# Reading the interface of a minibinder for a polyketide cyclase/dehydrase

The target is a polyketide cyclase/dehydrase from Bacteroidota.

Target sequence: MRINEKAPVFQRKEIRIQASPEKVWEVLTNIEKWPEWNNKISKSSAETSIKKGTVFNWKTGGSMIKSKIHTFQPYHLFGWTGKAFGASAIHNWNLYPTEEFTIVSVEESMEGWVAGLFKTQMNKKLGNDMGFWLKRLKLRVEECNLLD

Starting minibinder: SFQNTPEGVIQRLKETIKELKKLEKTSAEKEQVRLLREAVEEYLKIFKKVGGDLEEHIQKSLKKVKKWLKKQGYTDGEIDALAVPIKKTAYGFN

Computed backbone of the complex, before any changes:
Amino acid sequence: MRINEKAPVFQRKEIRIQASPEKVWEVLTNIEKWPEWNNKISKSSAETSIKKGTVFNWKTGGSMIKSKIHTFQPYHLFGWTGKAFGASAIHNWNLYPTEEFTIVSVEESMEGWVAGLFKTQMNKKLGNDMGFWLKRLKLRVEECNLLD
Amino acid sequence: SFQNTPEGVIQRLKETIKELKKLEKTSAEKEQVRLLREAVEEYLKIFKKVGGDLEEHIQKSLKKVKKWLKKQGYTDGEIDALAVPIKKTAYGFN
Repeated sequence: MRINEKAPVFQRKEIRIQASPEKVWEVLTNIEKWPEWNNKISKSSAETSIKKGTVFNWKTGGSMIKSKIHTFQPYHLFGWTGKAFGASAIHNWNLYPTEEFTIVSVEESMEGWVAGLFKTQMNKKLGNDMGFWLKRLKLRVEECNLLD
Repeated sequence: SFQNTPEGVIQRLKETIKELKKLEKTSAEKEQVRLLREAVEEYLKIFKKVGGDLEEHIQKSLKKVKKWLKKQGYTDGEIDALAVPIKKTAYGFN
């Protein structure tokens, strides 16, 4: 499921991580461990094993979010949808290996009448939060490599 | 700055109400828009009457509007969903 680049809220960020796509994937998709390395996430849990169709619940910025995985292609694509009052989101991770590092891209679009009404505020917060998430993922993955 | 004052919050609430009234006339989601508009109008009414420092002012008003919504018959889940855009309006991003 592709994000809607014409949505009122849209952000795309990327980072280079000095690790294999397999290692990045293991950290990224271990949803229940997200609070250990991203302190903007206070809770995260899934009811079943992580795959396409899995629903997981998580808390960020004081808000509880219910999300459903729309794409789960190991070491490559990890995406989910979210729904809130008057808004819906598509959130996608893409891993692109190179010989020296993995390029990790994250993108999200939010649409609906709430997203339209608050687009300036929501775009700013989304961009900042995505940048923070990428930085924390990089640090966690690269730290794990040094210890291993 | 003006954005981090009670007057700044009041201005943002009034602007949001104006946009909700406009959107209510054209949106396919008219009832959801009306619900939020009514909740924000009640929040503004309460906010003008409550005192304290800014954070206390915002939080006391939020607690009171949630109580008002409960009396209107809304569930805790519906109230929690409405509280998100109310907080976005009250706090802003600056």

All structures here are predictions, and every change in binding is a computational model's assessment of them rather than a measurement.

## Helices 2 and 4

The first mutant carries Q32->M in the binder's helix 2, an edit predicted to weaken binding greatly. Q32 lies against the target's F85 and W113 and hydrogen-bonds to the tryptophan, whereas with methionine the model finds no reliable placement for the binder. Methionine has a similar length but no amide, so the missing hydrogen bond is a likely cause. The starting design remains the template, the best design so far and the one on which the next edit is made.

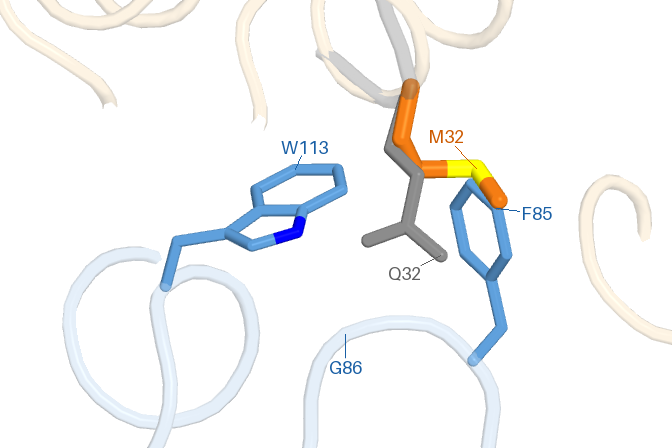
Q32->M is overlaid on the template's pose, with the old side chain gray, the new one orange, and the target's F85, G86 and W113 blue. Only one of the repeated predictions is pictured each time, with dashes for its possible hydrogen bonds; the discussion ignores those that don't recur across predictions.

In helix 4, G77->D is predicted to strengthen binding, and this mutant becomes the template. The glycine has no consistent partner, while the aspartate just grazes the target's M64; elsewhere, binder L23 loses contact with target W113. So light a touch hardly explains the gain. Replacing a flexible glycine may steady the helix, and a negative charge may suit the lysines on the target's strands.

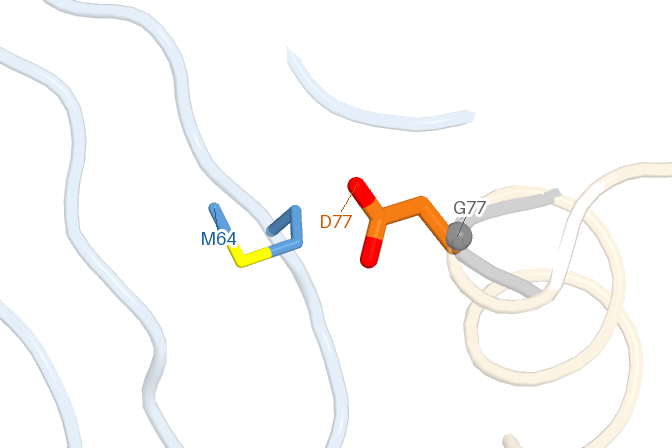
G77->D is shown beside the target's M64, with the old binder overlaid on the new pose.

E38->I, in helix 2, leaves predicted binding essentially unchanged and is not carried forward. Neither side chain makes a lasting contact with the target, which probably explains why trading a charge for a hydrophobic group matters so little.

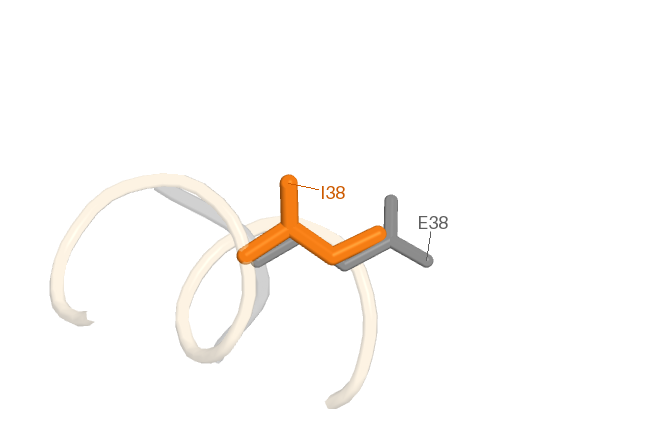
E38->I is shown with no target residue near enough to draw.

One turn back along that helix, L35->V is expected to weaken binding. Leucine only just reaches the target's F85, and the shorter valine loses that contact. Valine is also a poorer helix former, so both reach and helix stability could contribute. The template keeps L35.

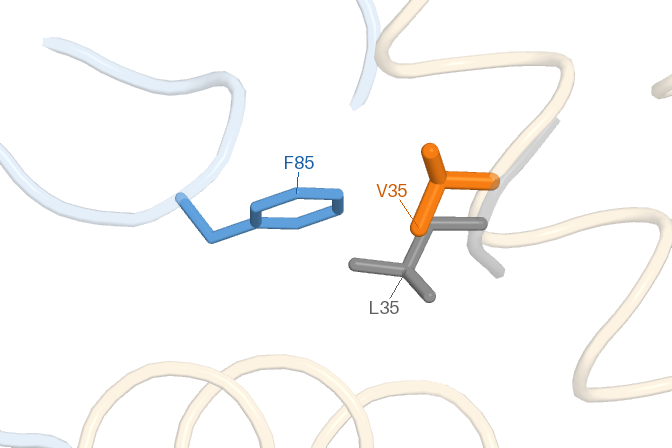
L35->V appears next to the target's F85.

With V33->L, also in helix 2, the model predicts much weaker binding. V33 rests against the target's W113, and the leucine mutant has no dependable bound arrangement. Both residues are hydrophobic, which suggests that size or shape matters beside this ring, at least in the present template.

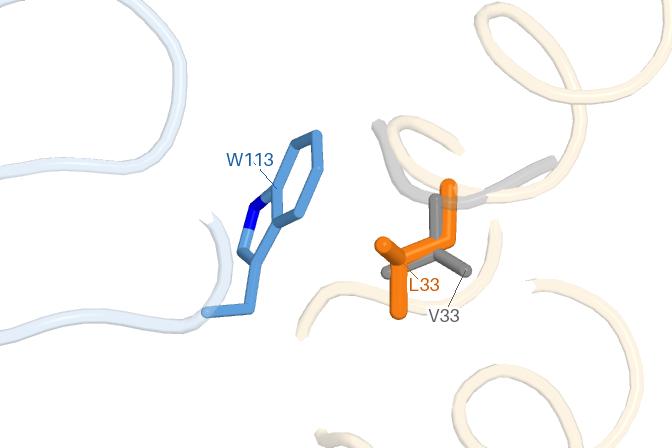
V33->L is shown with the target's W113.

## Helix 4 and the C-terminal loop

T89->F in helix 4 is predicted to weaken binding sharply. Threonine brushes the target's F118, but with phenylalanine the complex can no longer be modelled with confidence. Although two aromatic rings can pair well, there may be too little room for a second one here. T89 stays.

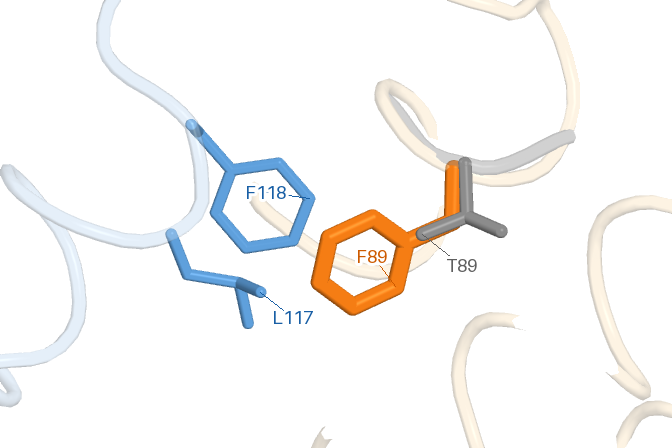
T89->F is overlaid on the template's pose near the target's L117 and F118.

A turn earlier in the binder's helix, P85->W makes no appreciable difference to predicted binding. Proline sits against target F118, while tryptophan spreads across target F85, V114, F118 and M122, and the binder shifts position. Binder T16 and F93 now meet target F118, and binder L23 regains target W113. In exchange, binder D80 loses its salt bridge to target K59, and binder K88 leaves target F118. The gains and losses plausibly cancel, and the template retains proline.

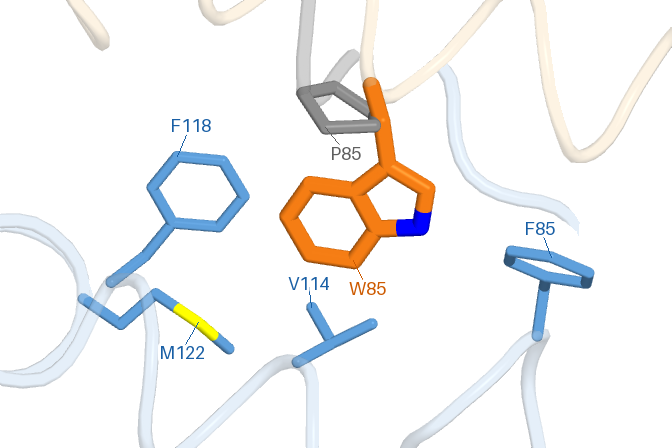
The binder's P85->W is shown among the target's F85, V114, F118 and M122.

F93->H, in the C-terminal loop, is predicted to strengthen binding and joins D77 in the template. The contact moves along the target's helix, from Q121 with phenylalanine to T120 with histidine. A smaller, more polar ring may be better suited to this polar patch, although no new hydrogen bond is seen.

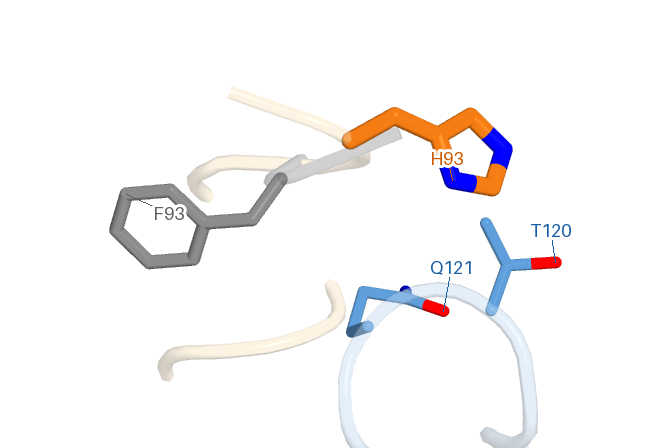
F93->H appears alongside the target's T120 and Q121.

## Around the target's F85, W113 and L117

Back in helix 2, L36->K brings a large predicted loss of binding. Leucine nestles against the target's F85 and W113, and the lysine mutant cannot be placed reliably. Burying a charged amine between these rings without a partner would be costly, which is the likely reason. L36 is retained.

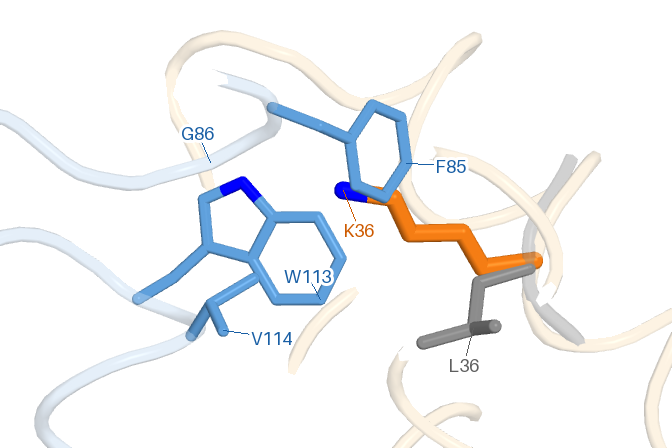
L36->K is overlaid on the template's pose with the target's F85, G86, W113 and V114.

The helix 4 edit A81->Y is expected to weaken binding and is left behind. Alanine fits against the target's F85, whereas tyrosine only skims target M64, K66 and F85. Binder L23 picks up target W113, but binder E19 parts from target L117, and the salt bridge from binder D80 to target K59 breaks. The bulky ring seems to disturb a close approach that a methyl group allows.

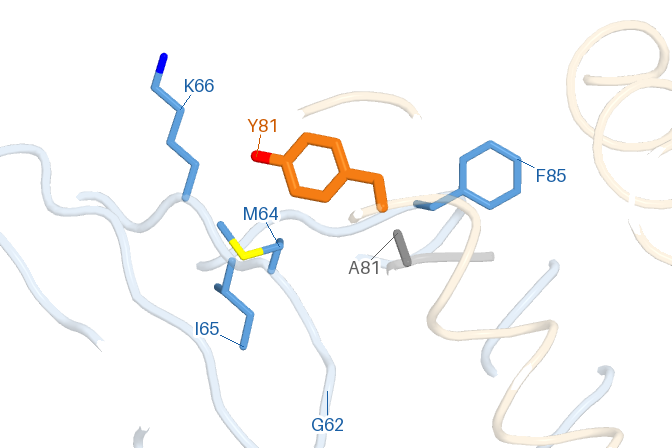
A81->Y is shown with the target's G62, M64, I65, K66 and F85.

V33->Y in helix 2 is predicted to weaken binding severely. Valine's contact with the target's W113 gives way to a complex with no trustworthy geometry. As with leucine, the template appears unable to absorb extra bulk here, and it keeps valine.

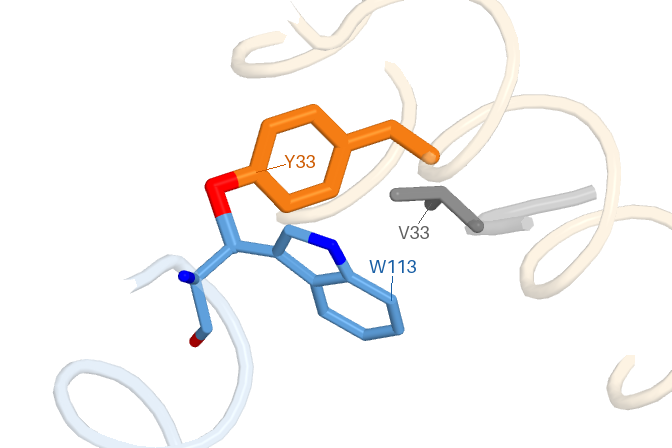
V33->Y appears beside the target's W113.

For E29->P, in the loop leading into helix 2, computed binding falls steeply. The glutamate lies along the target's W113, and with proline the binder finds no convincing position. Proline both shortens the side chain and constrains the backbone, and either effect could spoil the fit around the tryptophan. E29 stays.

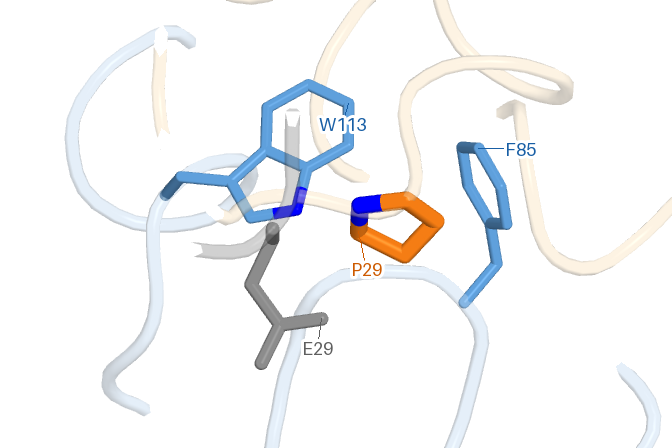
E29->P is overlaid on the template's pose near the target's F85 and W113.

In helix 1, L20->Q is predicted to make binding far weaker. L20 forms a hydrophobic contact with the target's L117, while the glutamine mutant yields no credible complex. A polar amide is probably a poor partner for that leucine, and it might also unsettle the binder's own helical packing. The template is unchanged.

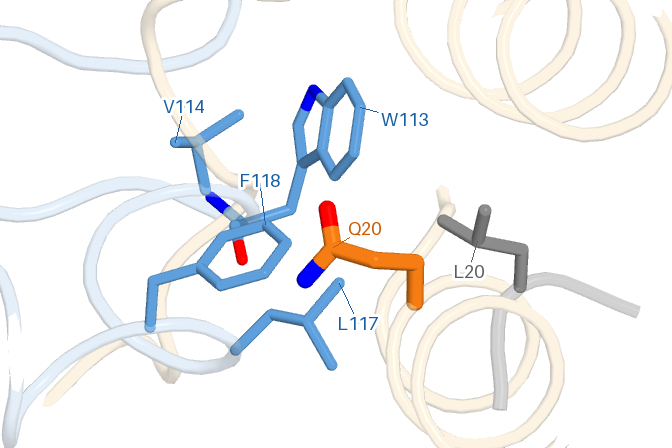
L20->Q is overlaid on the template's pose with the target's W113, V114, L117 and F118.

## Along the target's helical surface

G92->N, in the binder's C-terminal loop, weakens predicted binding. Glycine lightly touches the target's Q121, but asparagine has no steady partner, and the neighbouring binder H93 comes away from target T120. The loop may need glycine's small size or backbone freedom to position that histidine.

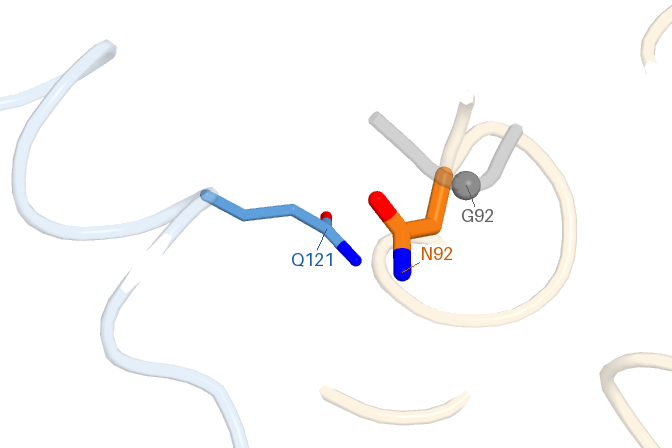
G92->N is shown next to the target's Q121.

At the same position, G92->M is also predicted to weaken binding. Methionine reaches the target's F118 in place of glycine's light touch on target Q121, and binder L23 regains target W113. However, binder E19 loses target L117, and binder H93 again loses target T120. Two chemically different replacements disrupt the same histidine contact, which supports a structural role for the glycine. It stays in the template.

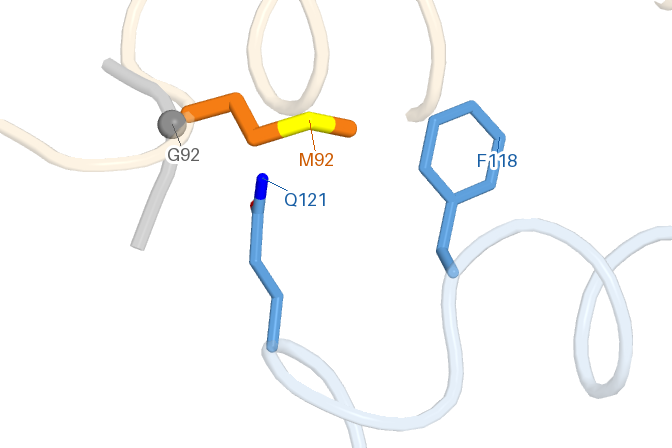
G92->M appears with the target's F118 and Q121.

The helix 2 edit V33->I is expected to weaken binding greatly, so valine remains. Isoleucine preserves valine's branching and adds only one carbon, yet a defined contact with the target's W113 is replaced by an uncertain placement of the whole binder. In this template, even a small enlargement seems hard to accommodate.

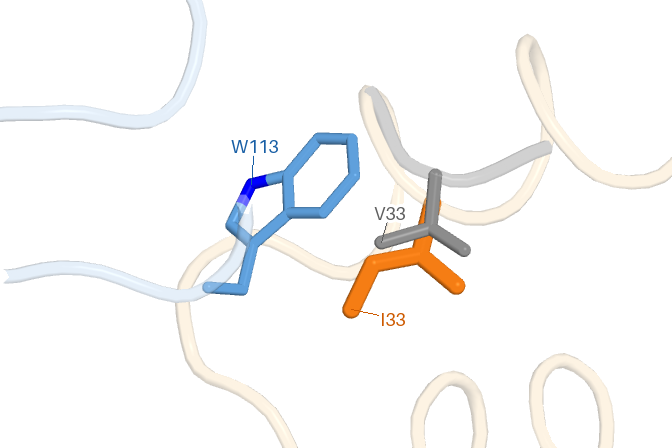
V33->I is shown beside the target's W113.

K88->F in helix 4 is predicted to strengthen binding greatly, and the mutant becomes the template. Lysine lies against the target's F118 and M122 and makes a backbone hydrogen bond with target Q121. Phenylalanine gives up that bond but covers target F118, Q121, M122 and K125. The lysine was probably serving largely as a hydrocarbon chain, a job that a broad, uncharged ring does better. Further along the helix, binder D77 gains a salt bridge to target K43, and the backbones of binder A81 and target G62 form a hydrogen bond, suggesting that helix 4 as a whole seats more snugly.

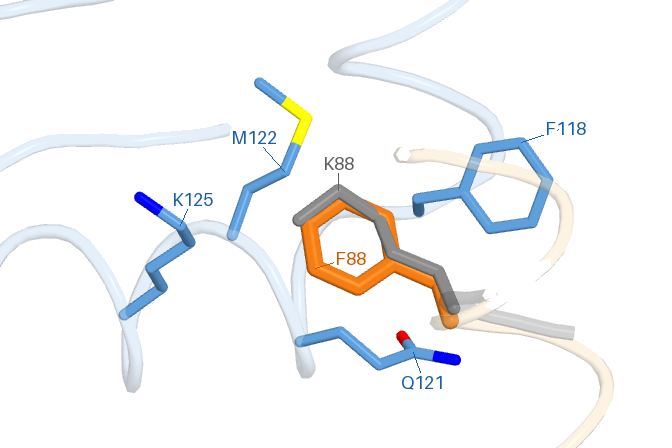
K88->F is shown among the target's F118, Q121, M122 and K125.

Made on the template carrying F88, V33->I leaves predicted binding about where it was and is not adopted. Isoleucine rests on the target's W113 as valine does, although binder E29 loses its hydrogen bond to that tryptophan. A firmer hold through helix 4 may let the interface tolerate a local disturbance, so the cost of extra bulk here appears to depend on the rest of the binder.

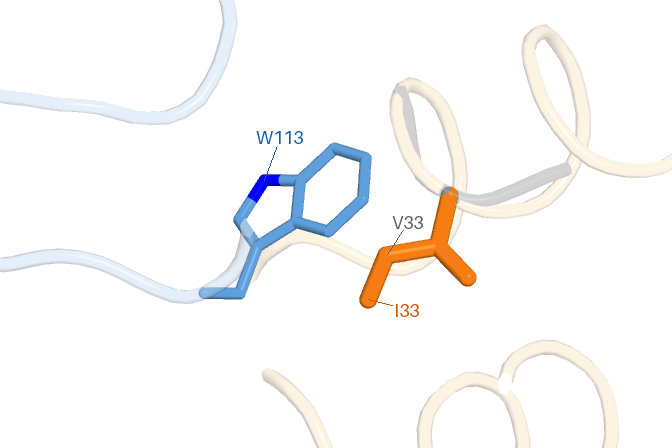
V33->I appears with the target's W113.

## The interface as a whole

The best design of the series carries G77->D, F93->H and K88->F, and it is predicted to bind far more strongly than the starting design, with a confidently modelled interface.

Final sequence: SFQNTPEGVIQRLKETIKELKKLEKTSAEKEQVRLLREAVEEYLKIFKKVGGDLEEHIQKSLKKVKKWLKKQGYTDDEIDALAVPIKFTAYGHN

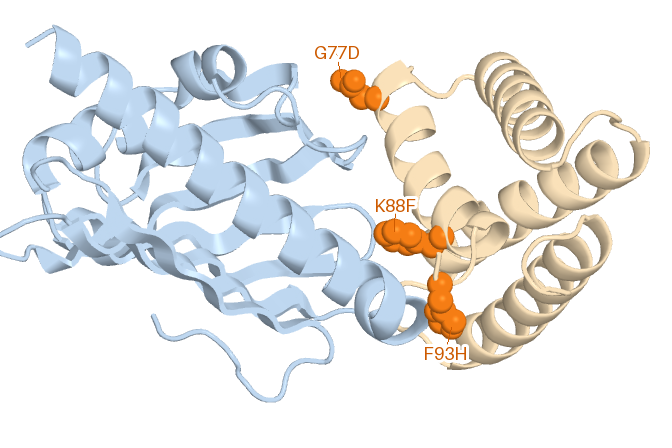
The whole final complex is shown with the target pale blue, the binder pale orange, and the side chains that differ from the start as orange spheres.

The predictions favor a binder that fits closely around the target's W113, F85 and L117. On the binder, that means leucines at 20 and 36, a compact valine at 33, and E29 and Q32, which both lie against the tryptophan and hydrogen-bond to it. Polarity at 20, charge at 36, proline at 29 and loss of the amide at 32 all carry heavy predicted penalties. Larger residues at 33 are at best neutral, and usually very costly.

Along helix 4, the model prefers an aromatic ring at 88 to cover the target's F118 and M122. It also favors aspartate at 77, which in the final design pairs with target K43 and K59, the latter shared with binder D80. In the C-terminal loop, it prefers glycine at 92 followed by histidine against target T120. Large rings at binder positions 81 and 89 are best avoided, as is shortening L35, and tryptophan at binder position 85 offers no net benefit. Added bulk seems to pay only where it fits without displacing the contacts that hold the rest of the interface together.